# Editing a nanobody against a phage terminase subunit

The site poses a problem of mixed chemistry: its helices carry aromatic and aliphatic side chains among charged ones, beside a largely polar loop. A binder must cover the greasy patches without burying unpartnered charges. The target is a P27 family phage terminase small subunit from Vibrio cholerae, possibly a single domain of it. Every structure and binding outcome here is computed, not measured.

Target sequence: MAKITAISSLENAPKTMEKHQIITGFYKELLQACEHIKTVTESDRIAAMMIAEQYFIYRHAFLSLFDQETGQPMVTYERIGDNGEPIIKPNPAIKVVDDTNKRIMAGLEQMGLTPKARKQVEKLEAEKESALLKFLKGD

Starting nanobody: QVQLVESGGALVQPGGSLRLSCAASGFTVGFFEMRWYRQAPGKEREWVAGMGPLGVSTSYEDSVKGRFTISRDDARNTVYLQMNSLKPEDTAVYYCNVWDLPDYWGQGTQVTVSS

The two are predicted to dock like this:
Amino acid sequence: MAKITAISSLENAPKTMEKHQIITGFYKELLQACEHIKTVTESDRIAAMMIAEQYFIYRHAFLSLFDQETGQPMVTYERIGDNGEPIIKPNPAIKVVDDTNKRIMAGLEQMGLTPKARKQVEKLEAEKESALLKFLKGD
Amino acid sequence: QVQLVESGGALVQPGGSLRLSCAASGFTVGFFEMRWYRQAPGKEREWVAGMGPLGVSTSYEDSVKGRFTISRDDARNTVYLQMNSLKPEDTAVYYCNVWDLPDYWGQGTQVTVSS
């Protein structure tokens, strides 16, 4: 039986997860987070799936920044220049990580799941409560 | 570069409480499964608690359920372990770890529960 999101007591859970396991796991986490703060709509489910697909790309690119055997950072690579000299270039996955991070964060914001979005909701609720109290006192 | 710095360990009496912190840099803690482990002298490191991406899914080793709580502060990129009703058997060095990047371990933080 394959688990889609692995929080487990096993110290050395397998590192190789299939694409659908990663996407479905993050999707479920997103929907659970939404259920804590609102009634989940079909628009939320569509957004959650799109964000989860970006999360897969993000995760894949981020992990490719590390050597699978040693864990050492692979943020650069070397290639041979036109004159035979070594040239050090940034790993292209760095831009993928940055771009997908931004897309995921924007999606979380739209769904009300970032600390910024939560603080904005809390602020508006406090303002409504204060206005209601003022009205009820008739002052 | 990935760094994990644990803090908050102390000497406490049985029944006491502590909150451990794991300050992370080089990655977003909310996008990964974050875990706490502990290692008592002469024993192998054992898993204590875990928190999935986005912080909704949590899981605990049976001996700490109901006493320990994993949480995080995304603004500080920090994971916490609140430890209540501490027992002498909780004495250990505590480590945080990213499940997806298991080779990154800090120095840990010593928790000692003793009268």
């Amino acid at each position: 039986m394959a688990k889609i999101t692995a929080i487990s007591s096993l110290e050395n859970a397998p590192k190789t997860m299939e694409k659908h396991q990663i996407i479905t796991g993050f999707y479920k986490e997103l929907l659970q987070a939404c259920e804590h703060i609102k009634t989940v709509t079909e628009s939320d489910r569509i957004a959650a799936m799109m964000i989860a697909e970006q999360y897969f790309i993000y995760r894949h690119a981020f992990l490719s920044l590390f050597d699978q055997e040693t864990g050492q950072p692979m943020v650069t690579y070397e290639r041979i220049g036109d004159n035979g000299e070594p040239i050090i270039k940034p790993n292209p996955a760095i831009k993928v990580v940055d771009d997908t991070n931004k897309r995921i964060m924007a999606g979380l914001e739209q769904m009300g799941l970032t600390p910024k979005a939560r603080k904005q909701v809390e602020k508006l609720e406090a303002e409504k409560e204060s206005a209601l109290l003022k009205f009820l006192k008739g002052d | 570069q990935v760094q994990l710095v644990e803090s908050g360990g102390a000497l406490v009496q049985p029944g006491g409480s502590l909150r451990l912190s794991c300050a992370a840099s080089g990655f977003t803690v909310g996008f990964f499964e974050m875990r706490w482990y502990r290692q008592a002298p002469g024993k192998e490191r054992e898993w204590v608690a875990g928190m999935g991406p986005l912080g909704v899914s949590t899981s605990y080793e049976d001996s700490v359920k109901g006493r320990f709580t994993i949480s995080r502060d995304d603004a500080r990129n920090t994971v916490y372990l609140q430890m209540n009703s501490l027992k002498p058997e909780d004495t250990a060095v505590y480590y945080c770890n990213v499940w997806d990047l298991p080779d990154y371990w800090g120095q840990g933080t010593q928790v000692t529960v003793s009268s």

Numbering runs sequentially along each chain, not by an antibody scheme. Edits are always to the binder, and each variant is compared with the template, the best design so far.

## T28L + E33M

Q: Thr28 in CDR1 grazes target Tyr58 and Asn101, while Glu33 packs on target Ile7. What happens when both become hydrophobic?

A: The variant is predicted to bind worse and is dropped. Its position on the target is uncertain, so contacts cannot explain the loss.

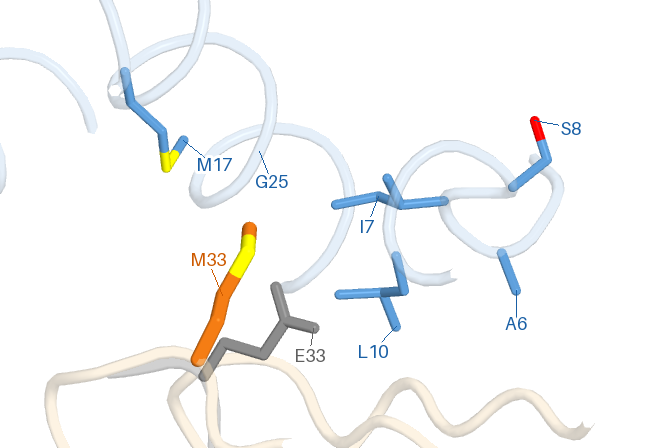
E33M near target Ala6, Ile7 and Ser8, with the old side chain gray, the new one orange and target residues blue. Only one of the repeated predictions is pictured each time, with dashes for its possible hydrogen bonds; the text counts only contacts that most of the models share.

## F31L + L54N

Q: Phe31 in CDR1 packs on target Tyr58, Ile104 and Met105; Leu54 in CDR2 packs on target Phe26, Glu29 and Leu30. How do a smaller hydrophobe and an amide fare?

A: The predicted effect is negative, and the template stays. No reliable pose emerges. Both edits remove nonpolar surface facing hydrophobic helix residues, a plausible cost.

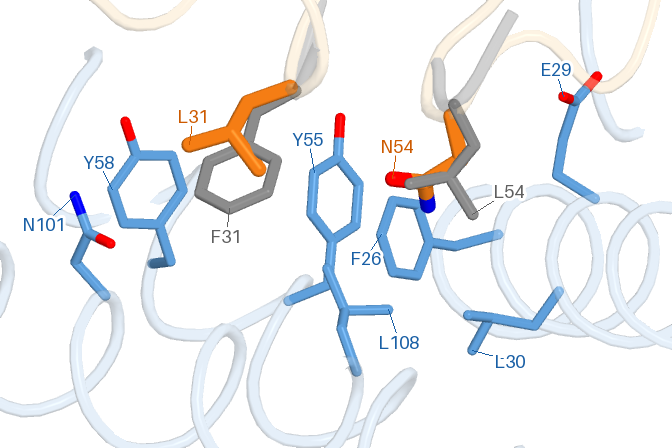
F31L + L54N laid onto the template's pose, with target Phe26, Leu30, Tyr55 and Tyr58.

## F27I + L54F

Q: Phe27 in CDR1 rests on target Phe62, and Leu54 on the target's Phe26 patch. What if aromatic and aliphatic trade places?

A: This variant is expected to be a weaker binder and is set aside. It has no dependable placement. Both positions remain hydrophobic, so shape may matter at one or both.

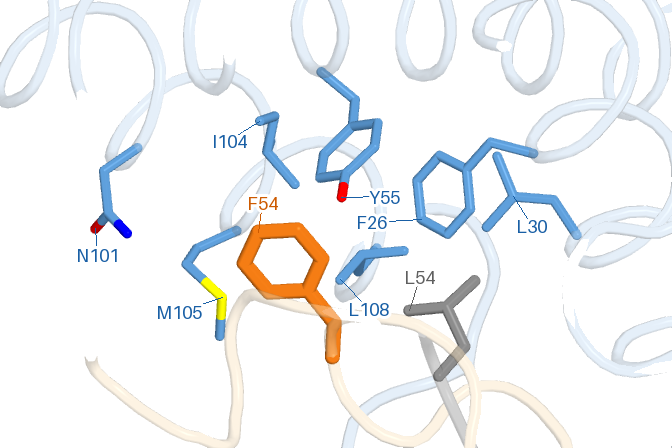
L54F among target Phe26, Leu30, Met105 and Leu108.

## V56A + D103W

Q: Val56 in CDR2 packs on target Gln32 and Ala33, its backbone hydrogen-bonding to target Glu29. Asp103 in CDR3 has no steady partner. What comes of shrinking one and enlarging the other?

A: The pair is predicted to bind far more tightly and becomes the template. In a shifted pose, Trp103 packs on target Phe66, Gln68, Thr70 and Gly71. Ala56 lies against target Glu29 and Gln32, and binder Glu33 leaves target Ile7. The broad indole covering the loop is the likeliest source of the gain, though neither edit is tested alone.

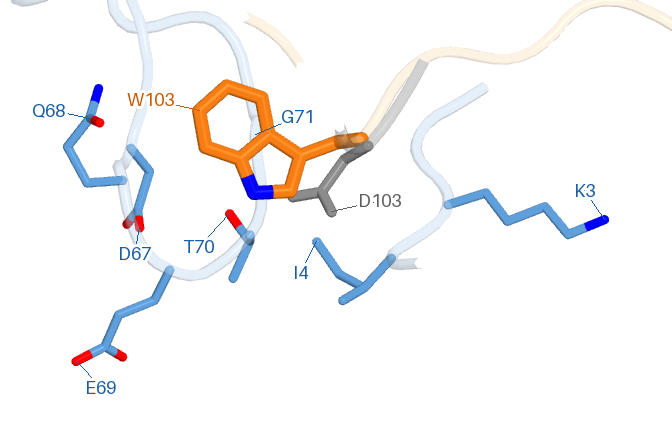
D103W beside target Asp67, Gln68, Thr70 and Gly71.

## L54V + D100N

Q: Leu54 now also reaches target Leu108, and Asp100 in CDR3 forms a salt bridge with target Arg59. How do two conservative edits play out?

A: The variant comes out behind in the prediction and is discarded. The pose moves, and the shorter Val54 keeps its other packing partners but misses target Leu108. Neutral Asn100 only brushes target Ala13, Arg59 and Leu63. Lost reach and lost charge pairing could each contribute.

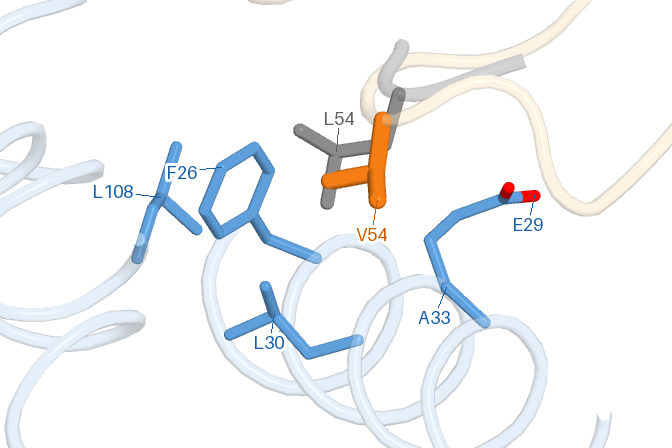
L54V with target Phe26, Glu29, Leu30 and Leu108.

## F32L + L101F

Q: Phe32 in CDR1 packs on target Tyr58 and Phe62, and Leu101 in CDR3 on target Phe62 and Phe66. What does moving a ring between loops do?

A: Binding is predicted to be worse, so the template stands. Leu32 scarcely meets target Tyr55 and Tyr58, while Phe101 packs on target Phe62 and Leu63. The binder shifts, losing hydrogen bonds from its Phe31 backbone to target Tyr55 and from its Tyr104 to the target's Gly71 backbone. The new ring apparently cannot make up for these losses.

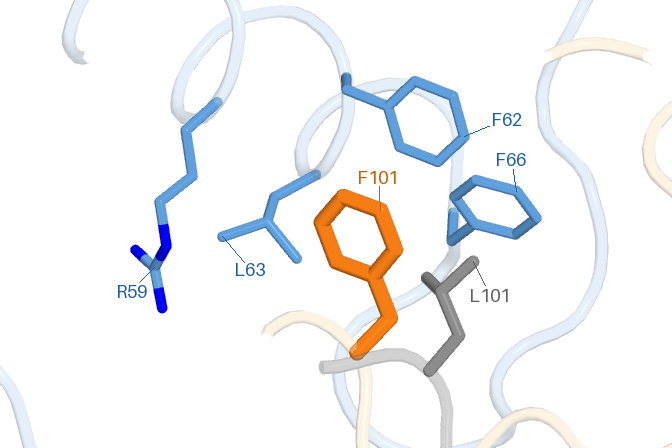
L101F next to target Phe62, Leu63 and Phe66.

## L54D + L101I

Q: Leu54 sits against target Phe26, Glu29, Leu30 and Leu108, and Leu101 against target Phe62 and Phe66. What follows from an acid at the first and an isomer at the second?

A: The predicted effect is strongly negative, and neither edit is kept. The complex cannot be modelled with confidence. A carboxylate among hydrophobes and beside target Glu29 would probably be costly, though Ile101 may contribute too.

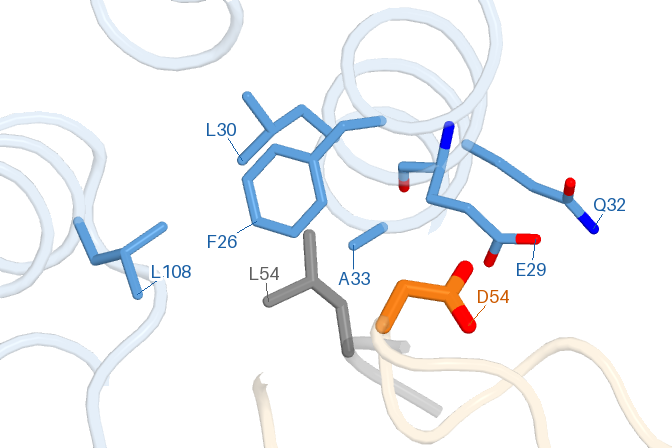
L54D laid onto the template's pose, near target Phe26, Glu29 and Leu30.

## F31L + W103S

Q: Phe31 packs on target Tyr55, Tyr58, Ile104 and Met105, while Trp103 covers the target loop. What if both become smaller?

A: The variant is predicted to bind more weakly and goes no further. In an altered pose, Leu31 keeps the backbone hydrogen bond to target Tyr55 but packs only on target Tyr58. Ser103 just skims the loop. Reduced packing at both places is the likely cause.

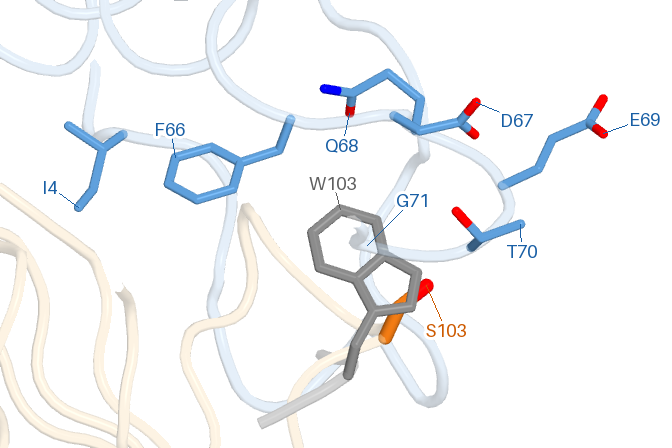
W103S alongside target Phe66, Gln68, Thr70 and Gly71.

## L54G + W103F

Q: Leu54 occupies the target's Phe26 patch, and Trp103 spans target Phe66, Gln68, Thr70 and Gly71. How does the binder respond to glycine and a smaller ring?

A: It comes out far behind in the prediction, leaving the template unchanged. There is no trustworthy pose to inspect. Glycine presumably leaves the patch uncovered and loosens CDR2, while phenylalanine offers less surface than tryptophan.

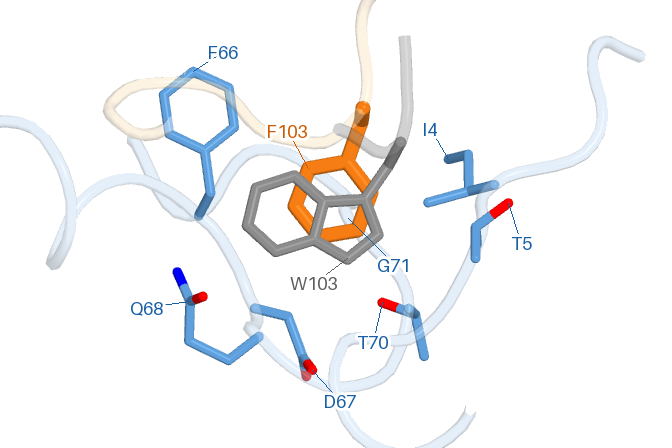
W103F with target Phe66, Gln68, Thr70 and Gly71.

## F27Y + L101Y

Q: Phe27 touches target Phe62, and Leu101 touches target Phe62 and Phe66. What do two tyrosines bring?

A: Predicted binding is about the same, and the template is retained. Tyr27 only grazes target Phe66, whereas Tyr101 packs on target Phe62, Leu63 and Phe66. As the pose adjusts, the backbones of binder Leu54 and Gly55 gain hydrogen bonds to target Glu29, but binder Tyr104 loses its bond to target Gly71. Gains and losses seem to cancel.

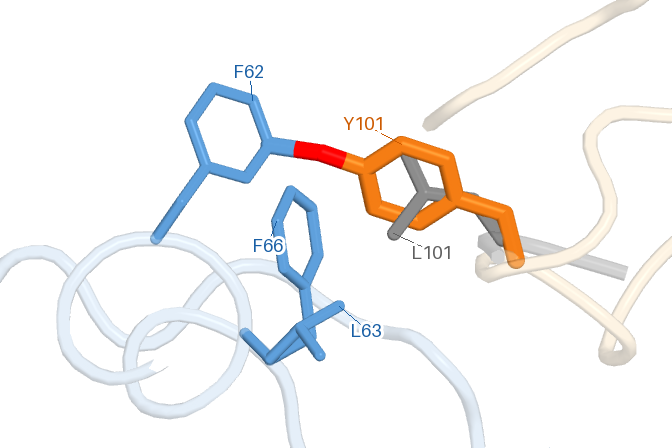
L101Y against target Phe62, Leu63 and Phe66.

## W99L + W103Y

Q: Trp99 in CDR3 packs on target Glu11 and Pro14 and hydrogen-bonds to the target's Asn12 backbone. Trp103 lies along the target loop. What happens when both indoles are replaced?

A: The variant is expected to be a weaker binder and is not carried forward. Leu99 hardly reaches target Pro14. Tyr103 packs on target Gln68 through Gly71 and hydrogen-bonds to the backbones of target Thr5 and Gln68, but misses target Phe66. These bonds may not repay the lost packing, with Leu99 offering little in exchange.

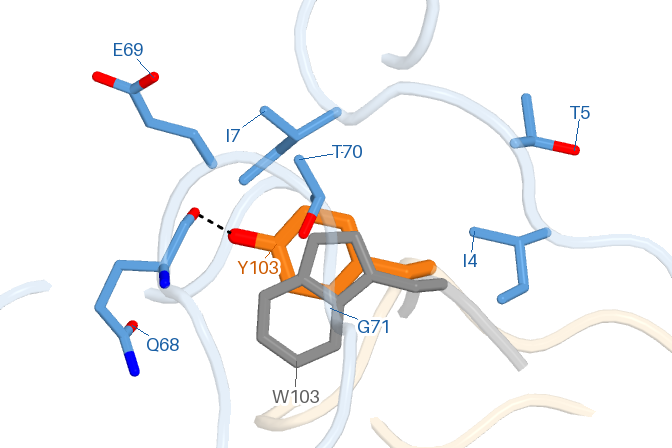
W103Y near target Thr5, Gln68, Thr70 and Gly71.

## F27Q + W99D

Q: Phe27 contacts target Phe62, and Trp99 contacts target Glu11, Asn12 and Pro14. What results from making both polar?

A: The predicted effect is positive, and this becomes the template. Gln27 has no steady contact, while Asp99 forms a salt bridge with target Arg59. The binder resettles: its Phe31 gains packing on target Leu108 and a backbone hydrogen bond to target Tyr58, although its Val2 and Leu101 leave target Phe66. The charge pair and the reseated CDR1 may outweigh the lost aromatic contacts.

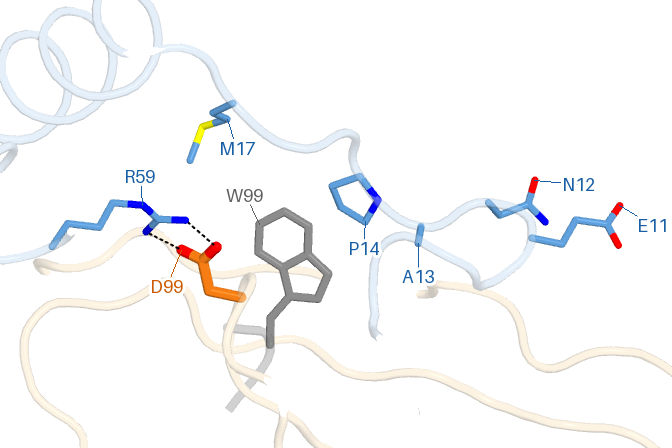
W99D with target Glu11, Asn12, Pro14 and Arg59.

## L54Y + L101R

Q: Leu54 still packs on the target's Phe26 patch, and Leu101 now rests on target Leu63. How are a phenol and a positive charge received?

A: The variant is predicted to bind far worse and is dropped. Its docking is unresolved. Tyrosine may crowd the patch, and arginine would bring charge to a hydrophobic surface near target Arg59.

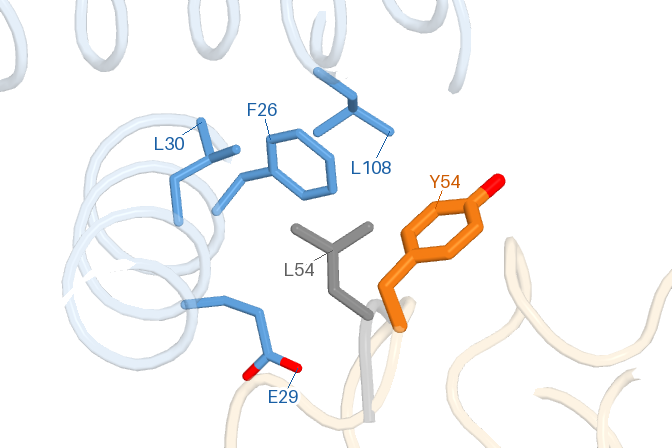
L54Y laid onto the template's pose, with target Phe26, Glu29, Leu30 and Leu108.

## R35S + G50S

Q: Arg35 in CDR1 only brushes target Pro14, and Gly50 in CDR2 has no stable partner. What do two serines change?

A: The pair comes out ahead in the prediction and is the new template. Ser50 hydrogen-bonds to target Lys3, which Ser35 lightly touches. Removing arginine plausibly makes room for that lysine and eases repulsion. With the pose shifted, binder Leu101 regains target Phe66 and binder Trp103 hydrogen-bonds to the target's Gln68 backbone. Binder Asp99 loses its salt bridge, which therefore looks dispensable.

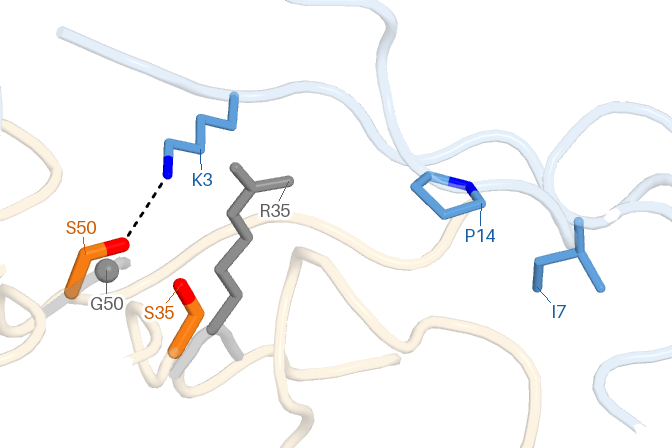
R35S + G50S near target Lys3, Ile7 and Pro14.

## D100R + Y104H

Q: Asp100 pairs with target Arg59, and Tyr104 in CDR3 hydrogen-bonds to the target's Gly71 backbone. What follows a charge reversal and a shorter ring?

A: The variant is predicted to bind much more weakly, so the template stays. Arg100 merely skims target Ala13 and Pro14, and His104 has no steady contact. Binder Asp99 takes over the salt bridge in a shifted pose, without rescuing the result. Like charges at target Arg59 and the lost loop bond are both plausible causes.

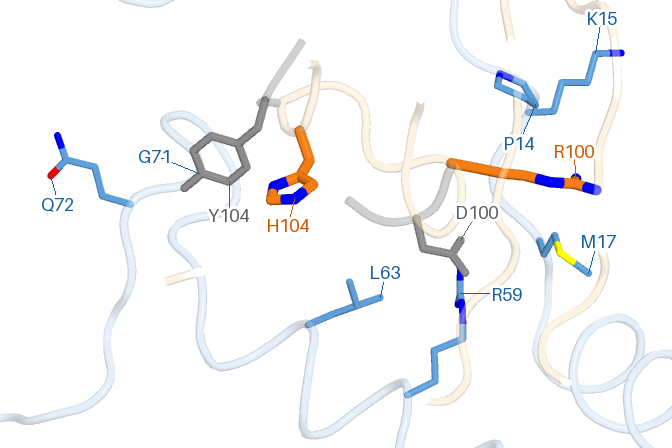
D100R + Y104H with target Pro14, Arg59 and Gly71.

## What the target wants

The best design carries F27Q + R35S + G50S + V56A + W99D + D103W. It is predicted to bind far better than the start, with a confidently modelled interface.

Final nanobody: QVQLVESGGALVQPGGSLRLSCAASGQTVGFFEMSWYRQAPGKEREWVASMGPLGASTSYEDSVKGRFTISRDDARNTVYLQMNSLKPEDTAVYYCNVDDLPWYWGQGTQVTVSS

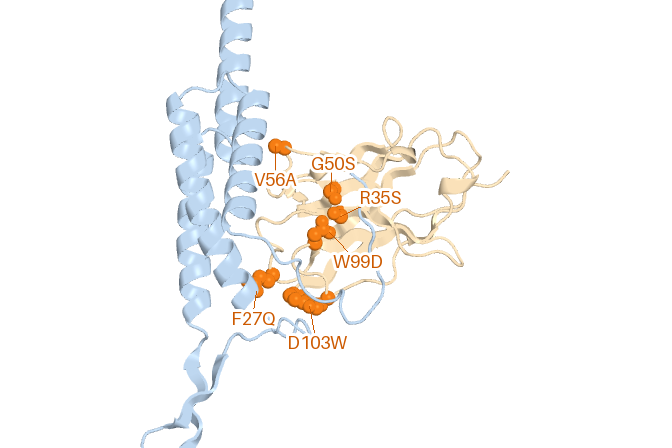
The final complex, with the target pale blue, the binder pale orange and side chains that differ from the start as orange spheres.

Because edits come in pairs, preferences at single positions are inferences. On the target helices, the predictions favor aromatic binder residues at 31 and 32, covering target Tyr55, Tyr58, Phe62, Ile104 and Met105. They favor leucine at 54 against target Phe26, Leu30 and Leu108, with the CDR2 backbone hydrogen-bonding to target Glu29. At the target loop, they favor binder Trp103 for broad packing and Tyr104 for its hydrogen bond. Binder position 101 suits leucine, and perhaps tyrosine, against target Phe62 and Phe66.

The target's positive charges appear to want acidic or small polar partners. Binder Asp100 pairs with target Arg59, binder Glu33 and Ser50 meet target Lys3, and framework Asp74 pairs with target Arg118.

The predictions argue against shrinking the aromatics at binder positions 31, 32 and 103, removing the acid at 100, or placing arginine at 35, 100 or 101. Above all, they favor keeping Leu54: every variant that replaces it, whether with something smaller, larger or more polar, is predicted to bind worse.